The target is the cell-envelope stress modulator CpxP, from Pectobacteriaceae.

Target sequence: MRQVSALSLVSLLVLGSSAAASETDNASKGIWSHDETATVTVSGHQGMFDGVRLTELQRQQMRDLMQLARQELPELNTNDVEVMHRLIIAEKFDEAAVRAQAEKMAQRQVVRQVEMAKVRNQMYNLLTSEQKQILAQKHQQRMESMRQQMDRVNQASARKQ

Starting minibinder: MDLDELFEKFKEFLEAFQELLEELLEKADPKNKEAIRKLAKAFIILKPQIYEELEFLYLKEYFSMTEEERRRYERRRRR

A model of the two together, with the target as the first chain:
Amino acid sequence: MRQVSALSLVSLLVLGSSAAASETDNASKGIWSHDETATVTVSGHQGMFDGVRLTELQRQQMRDLMQLARQELPELNTNDVEVMHRLIIAEKFDEAAVRAQAEKMAQRQVVRQVEMAKVRNQMYNLLTSEQKQILAQKHQQRMESMRQQMDRVNQASARKQ
Amino acid sequence: MDLDELFEKFKEFLEAFQELLEELLEKADPKNKEAIRKLAKAFIILKPQIYEELEFLYLKEYFSMTEEERRRYERRRRR
């Protein structure tokens, strides 16, 4: 839990990025009925959908879910940072006010995390059994990588003490 | 730079930062090793949360494309 505030700030920084668009013509643009049933790989971008090819129907359904989720998530702003700052620099420490502000910020993060998880769950349940198995395999690979990173960090300490 | 490339670069940055922390831990003076180890361990736990946020941002942008934008974007990915 001590990492929640730092992660929220990192999330704000990422939202400021925008992708530059570039266009490349190719031969597939004239085949509309193939596009409706064609699969699209989402791999390389996302942990949850890494290695999964979505049908056109799945993509449309996921677009609808994501647009609904956008309506439920609060806009990002700096007000909480400013309010906490003013409480910190006050001549008297007001523990009740600081606690109330901290709880408010934490509750907003809870609501946000629940809504993000809800959307991910809804998208996951649009997948076929084969697509879900691909994601399970990728998840295991990520957990193994994280375990190996932790082992290296722990062992580096043991070698040089 | 397109959306895929942007997020791949962010992923590359996060992995490179992990590698830097491991290098710093290996080379650190004994007095500093514990602090650097705590930072490296914290980042290993934090990194998946950052990936979750990046994924959500990516999905928002990918699924907000118009049909024309999406078809153009998908043509680039197939190359």

Every structure and outcome here comes from a structural model, so these effects are plausible predictions that no experiment has checked.

## Variant 1: K47E, Y58W, S64I

Together, K47E, Y58W and S64I are expected to weaken the complex. In the starting binder, Lys47 hydrogen-bonds to the target's Gln149, Tyr58 rests against Val42 and hydrogen-bonds to His45, and Ser64 grazes Arg70. Tryptophan removes the tyrosine hydroxyl, and glutamate reverses the lysine's charge. Either could matter, but the model cannot place this variant reliably.

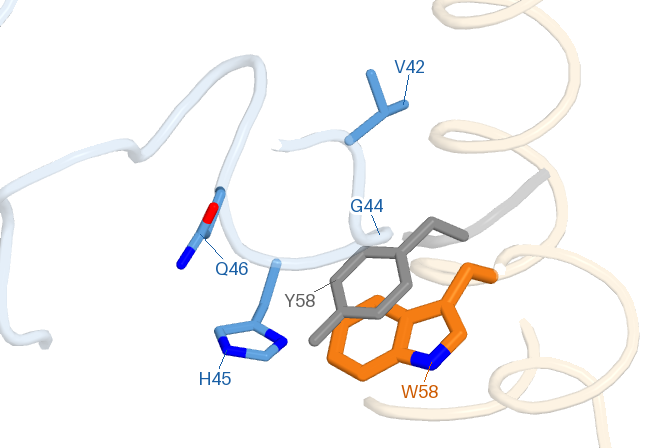
Y58W beside the target's Val42 and His45, with the old side chain gray, the new one orange and target residues blue. Dashes in these pictures mark polar contacts in a single prediction; only those that persist from model to model count as bonds in the text.

## Variant 2: E52D, E67D, R76K

For E52D, E67D and R76K, we get essentially no change in predicted affinity. The binder repositions, and Asp52 adds a salt bridge to its existing contact with the target's Arg120. Asp67 trades an unfavorable neighbor, the target's Glu56, for a salt bridge with Arg63, while position 76 makes no lasting contact. Those attractive pairings bring no net benefit, so we keep the starting design.

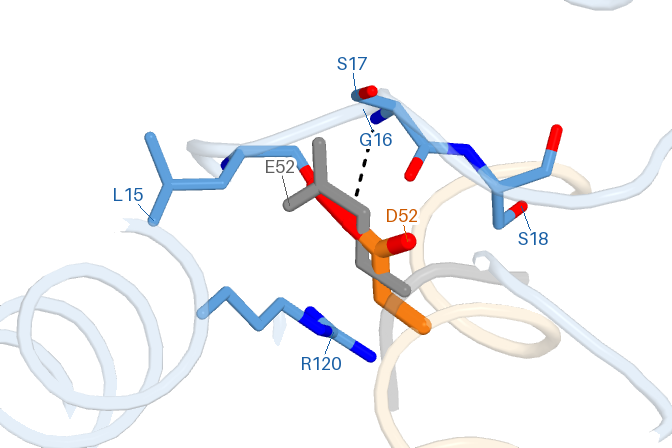
E52D near the target's Arg120.

## Variant 3: E8Q, I50H, R75P

The prediction for E8Q, I50H and R75P is a setback. The binder's Glu8 only brushes the target's Gly44 and His45, and neither Ile50 nor Arg75 holds a contact, so the interface does not explain it. No dependable arrangement emerges for the variant. Perhaps the binder itself suffers, since proline tends to break helices and lands here in helix 3.

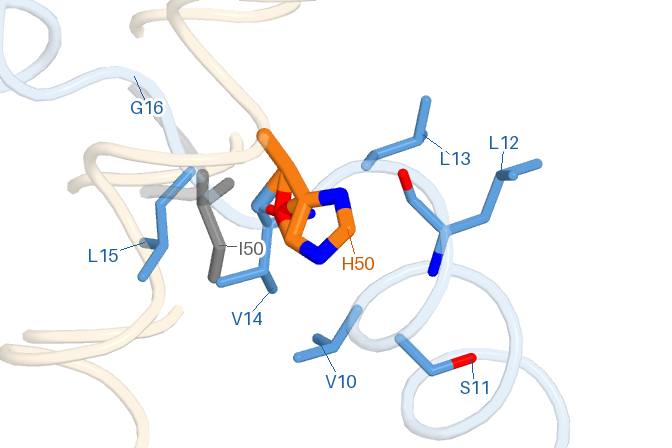
I50H near the target's Val10 through Gly16.

## Variant 4: K11R, F63I

The modelled outcome of K11R with F63I is a loss in target engagement. The binder's Lys11 has no regular partner, but Phe63, on helix 2, nestles among the target's Arg59, Met62, Arg63 and Met123. A smaller, branched isoleucine may fill that space poorly, although the variant's placement is too uncertain to tell.

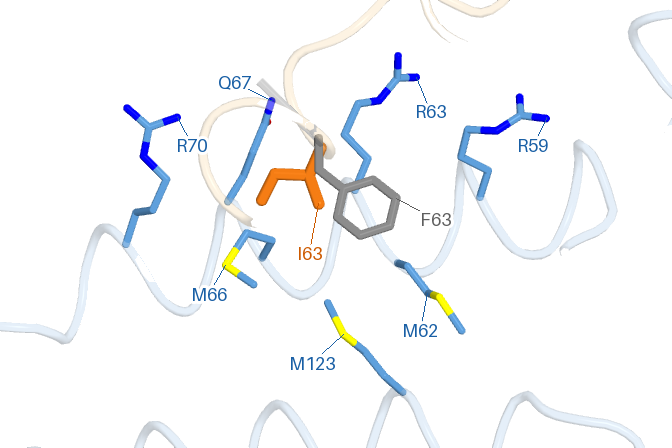
F63I near the target's Arg59, Met62, Arg63 and Met123, with the variant overlaid on the earlier pose.

## Variant 5: L25Q, L59K, R72E

We expect L25Q, L59K and R72E to loosen the complex. Two hydrophobic binder residues turn polar: Leu25, which lies against the target's Val153 and Ala156, and Leu59, which touches Phe49. The binder's Arg72 has no consistent contact. The model finds no convincing fit, and we cannot separate the mutations' effects.

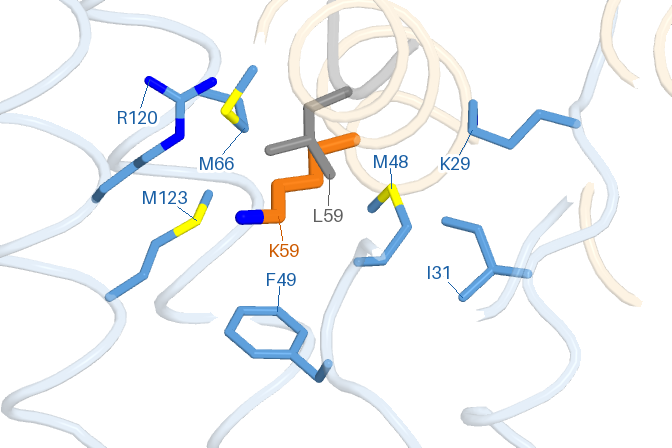
L59K near the target's Met48, Phe49 and Arg120.

## Variant 6: E22Y, K60Y, E74W

With E22Y, K60Y and E74W, computed affinity falls. Beforehand, the binder's Glu22 forms a salt bridge with the target's Arg152, Lys60 lies along Met66 and Arg70, and Glu74 touches Val40. Tyrosine cannot keep that salt bridge, and the bulky rings may crowd the interface. The new contacts are unknown, because the variant does not dock convincingly.

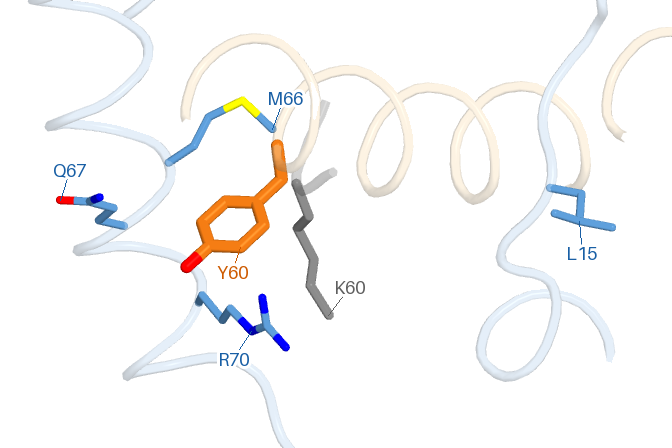
K60Y near the target's Met66 and Arg70.

## Variant 7: K41Q, L59D

For K41Q with L59D, the prediction is an improvement, and this becomes the running best. The binder's Gln41 keeps the lysine's contact with the target's Met150, gives up Val153 and hydrogen-bonds to Asn154. Asp59 leaves Phe49 to sit against Gly47 and hydrogen-bond to the backbone of Met48.

A loop's exposed backbone amide is a natural partner for a carboxylate, which may explain the fit. As the binder moves, its Lys11 also gains hydrogen bonds to the target's Gln46, while its Glu55 loses its bonds to Met48 and Arg120. Either mutation could be driving the gain.

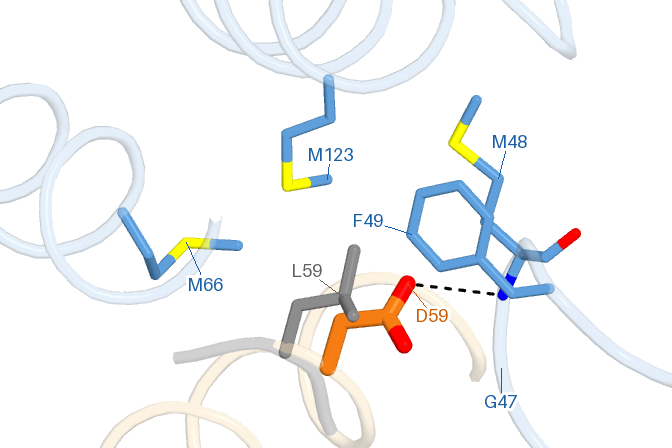
L59D beside the target's Gly47, Met48 and Phe49.

## Variant 8: F63M, R70H

F63M with R70H leaves predicted engagement poorer than in the running best. In an adjusted pose, the binder's Met63 retains the phenylalanine's neighbors, including the target's Phe49 and Leu54, and adds Met66. His70 stays against the target's Arg59 but loses the salt bridge to Glu56. One possibility is that flexible methionine fills the site less effectively than a rigid ring.

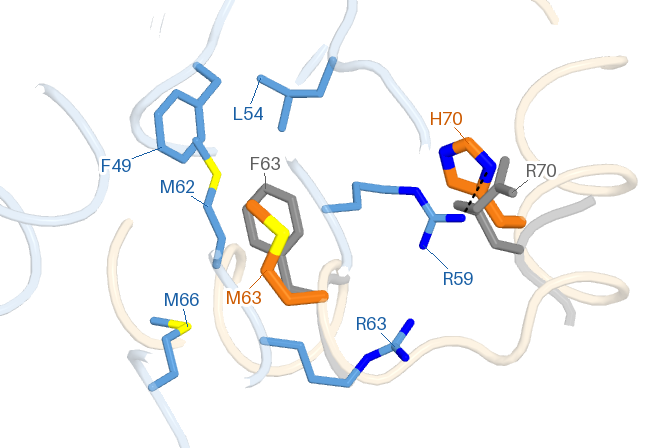
F63M and R70H near the target's Phe49, Leu54 and Arg59, with the old binder overlaid on the new pose.

## Variant 9: Q49M, D59L, R79Q

The combination Q49M, D59L and R79Q is expected to weaken binding. Binder positions 49 and 79 have little or no contact before or after. Restoring Leu59 recovers the target's Phe49 but sacrifices the Met48 backbone bond, and helix 1 loses contacts with Gln46. That suggests aspartate helps seat the binder against this loop.

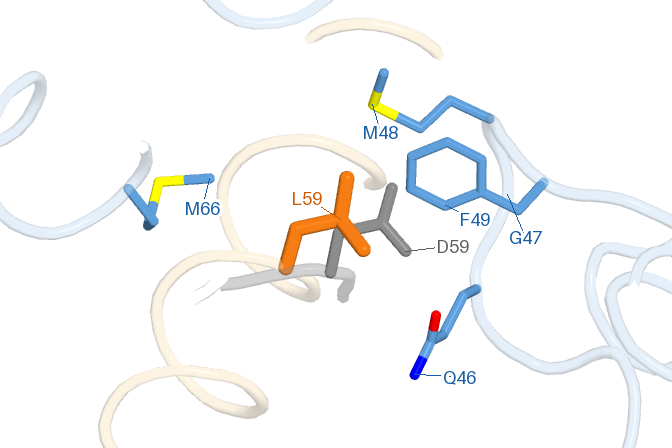
D59L beside the target's Gly47, Met48 and Phe49.

## Variant 10: L46F, E52D

Predicted affinity stays about level with L46F and E52D, and the running best stands. The binder's Leu46 only skims the target's Leu9, and phenylalanine finds no lasting partner. Asp52 keeps the backbone hydrogen bond to the target's Arg120 but loses the salt bridge, which therefore looks dispensable.

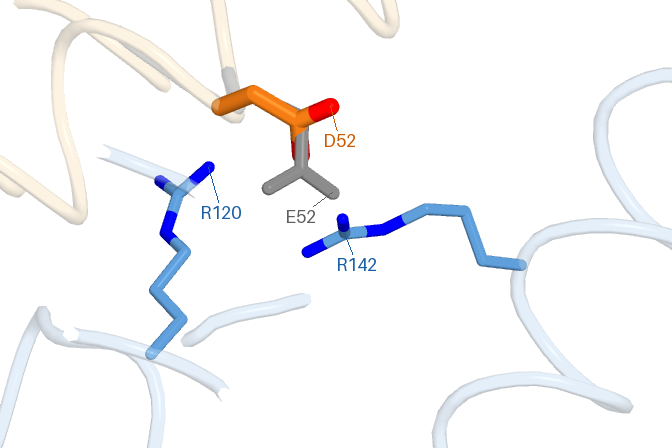
E52D near the target's Arg120 and Arg142, with the old binder overlaid on the new pose.

## Variant 11: E53F, E55R

E53F with E55R is a large predicted setback. The binder's Glu53 and Glu55 form salt bridges with the target's Arg112 and Arg142, respectively, and both disappear. Phe53 still touches Met116 and Arg55 finds backbone partners, but Arg55 now brings positive charge up against Arg142. The binder moves, and its Lys11 lets go of Gln46. This arginine-rich surface appears to prefer acidic partners.

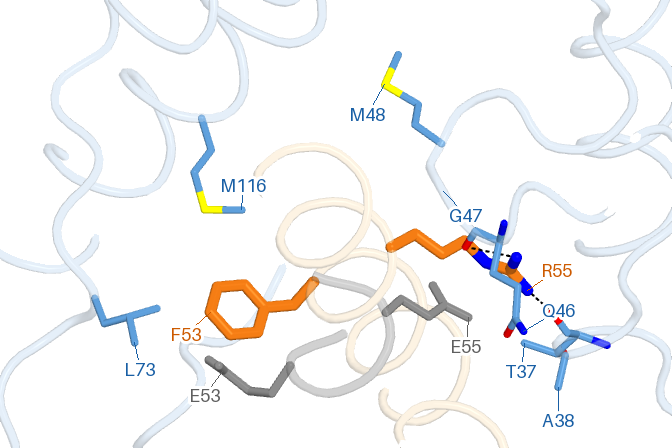
E55R and E53F near the target's Thr37, Gln46, Gly47 and Met116.

## Variant 12: F7Y, E52D, R70V

With F7Y, E52D and R70V, modelled engagement improves, giving a new running best. The binder's Tyr7 touches the target's Gln46, as phenylalanine did. Asp52 keeps its backbone bond to Arg120 and switches its salt bridge to Arg142. Val70 forfeits the Glu56 salt bridge but stays against the target's Arg59, without arginine's charge repulsion.

The binder also resettles, bringing its Phe63 against Met123. E52D has appeared in neutral variants too, so we cannot credit it alone.

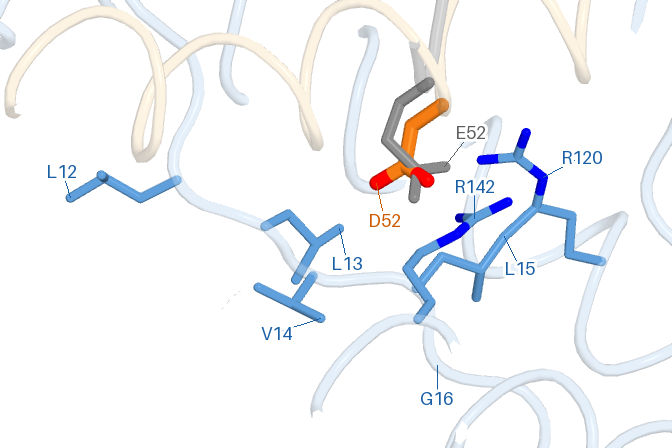
E52D near the target's Arg120 and Arg142.

## Variant 13: I44F, D59L

I44F with D59L is expected to weaken the complex greatly. The binder's Ile44 fits against a target helix at Met146, Gln149, Met150 and Val153, where phenylalanine may be too bulky. Leucine also removes the side chain that bonds to the Met48 backbone. With both regions altered, the model yields no trustworthy complex.

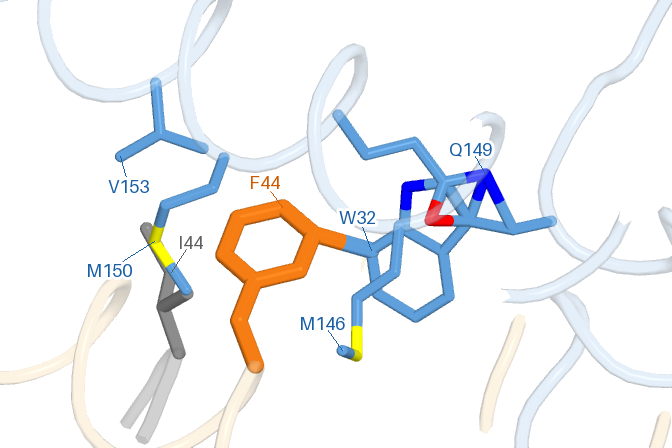
I44F near the target's Met146, Gln149, Met150 and Val153.

## Variant 14: F63Y, S64A

For F63Y with S64A, predicted affinity drops sharply. The binder's Ser64 has only a glancing contact to lose. Tyr63 remains near the target's Met62, Met66 and Met123, but loses Phe49 and Leu54 as the binder shifts. A likely reading is that this hydrophobic site accommodates the added hydroxyl poorly.

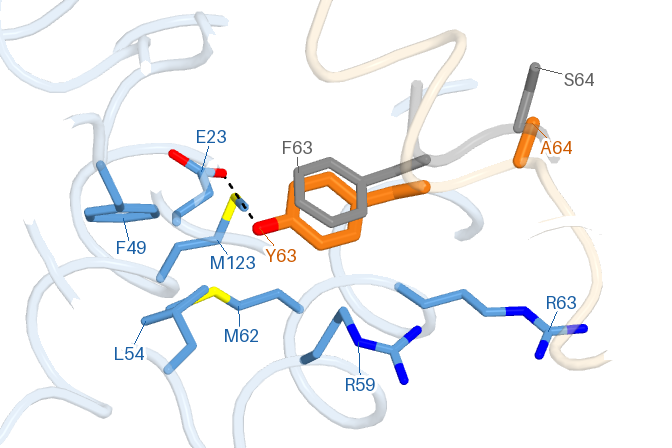
F63Y and S64A near the target's Phe49, Leu54, Met62 and Met123.

## Variant 15: Y7F, L25M, D59E

The computed result for Y7F, L25M and D59E is a step backward. The binder's Phe7 touches the target's His45 instead of Gln46, and Met25 keeps Val153 but loses Ala156. Glu59 preserves the Met48 backbone bond and adds a salt bridge to Arg120. Yet the binder's Tyr58 leaves Gln46 and Gly47, so glutamate's extra length may displace it from the loop.

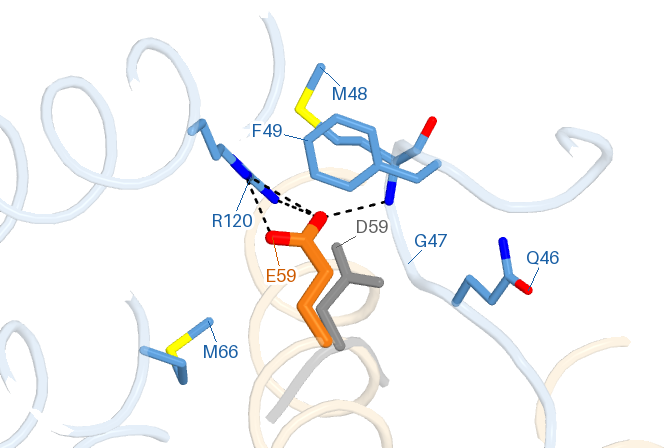
D59E near the target's Gly47, Met48 and Arg120, with the old binder overlaid on the new pose.

## Variant 16: I45T, Y58E, F63Y

Under I45T, Y58E and F63Y, predicted engagement declines. The binder's smaller Thr45 hardly reaches the target's Met150. Tyr58 spans the loop from Gly44 to Gly47, whereas glutamate touches only Gln46. Tyr63 again misses Phe49 and Leu54. Each mutation thins the packing, and they may share responsibility.

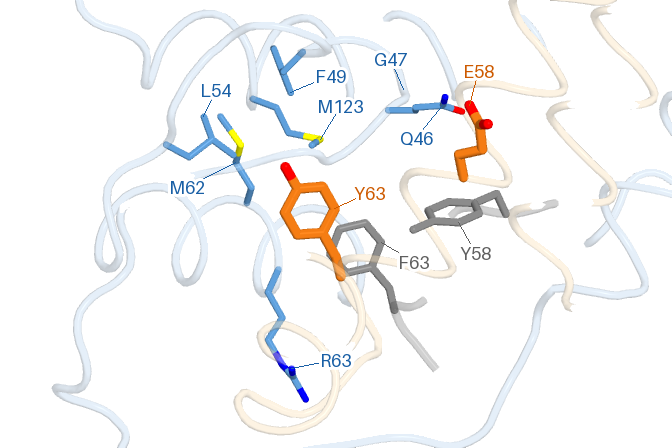
F63Y and Y58E near the target's Gln46, Gly47, Phe49 and Leu54.

## Variant 17: L39F, P48E, Y51Q

We expect L39F, P48E and Y51Q to strengthen the complex, and they join the running best. Binder position 39 stays out of steady contact, and position 51 still just grazes the target's Arg142. Glu48 keeps proline's contact with Met146 and adds a salt bridge to Arg142. That pairing is a plausible contributor, as is removing a proline from helix 2, though neither is isolated. With the accompanying movement, the binder's Glu53 gains a hydrogen bond to Gln109.

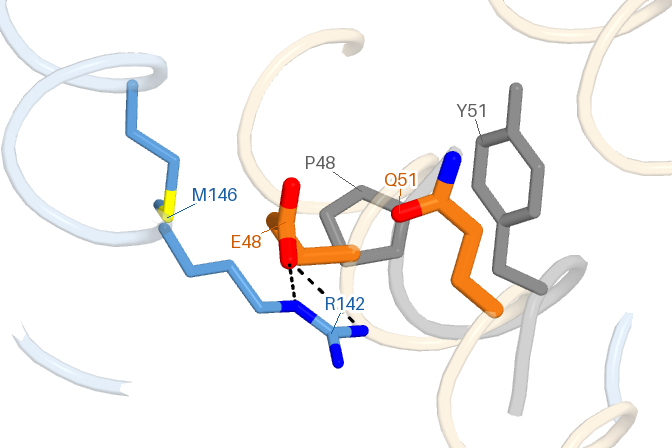
P48E and Y51Q near the target's Arg142 and Met146.

## What the target wants

The best design overall is variant 17, carrying F7Y, L39F, K41Q, P48E, Y51Q, E52D, L59D and R70V. It is predicted to bind far better than the start, with a confidently modelled interface.

Final sequence: MDLDELYEKFKEFLEAFQELLEELLEKADPKNKEAIRKFAQAFIILKEQIQDELEFLYDKEYFSMTEEEVRRYERRRRR

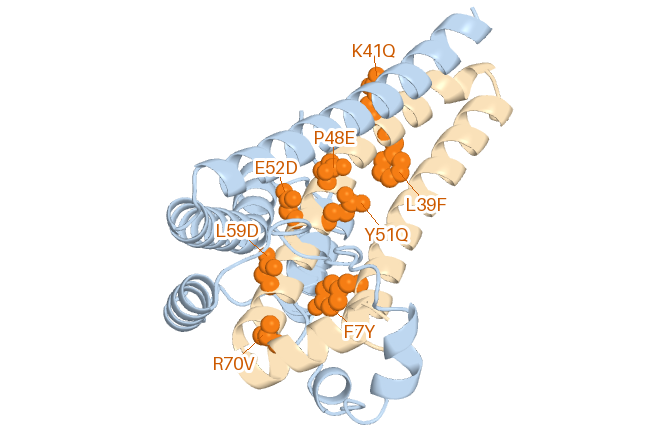
The whole final complex, with the target pale blue, the binder pale orange and changed side chains as orange spheres.

Since the mutations always come in groups, preferences at single positions remain inferences. The predictions favor hydrophobic anchors on the binder: Phe63 against the target's Phe49, Leu54, Met62 and Met123, Ile44 against Met146 and Met150, and Leu25 against Val153 and Ala156. Phe56, never varied, covers Met66, Met116 and Val119.

They also favor acids facing the target's arginines, with binder positions 48, 52 and 55 around Arg142, position 53 at Arg112 and position 22 at Arg152. Along the target's Gln46 to Met48 loop, the preferred binder has a short Asp59 bonding to the backbone, Tyr58 alongside and Lys11 bonding to Gln46. Its Gln41 supplies a polar partner for the target's Asn154.

The predictions argue against replacing the binder's Phe63, even with tyrosine, enlarging Ile44, putting leucine back at 59, or bringing positive charge toward the target's Arg142. An added salt bridge does not guarantee a predicted gain, so judge it alongside the packing and backbone bonds that move with it.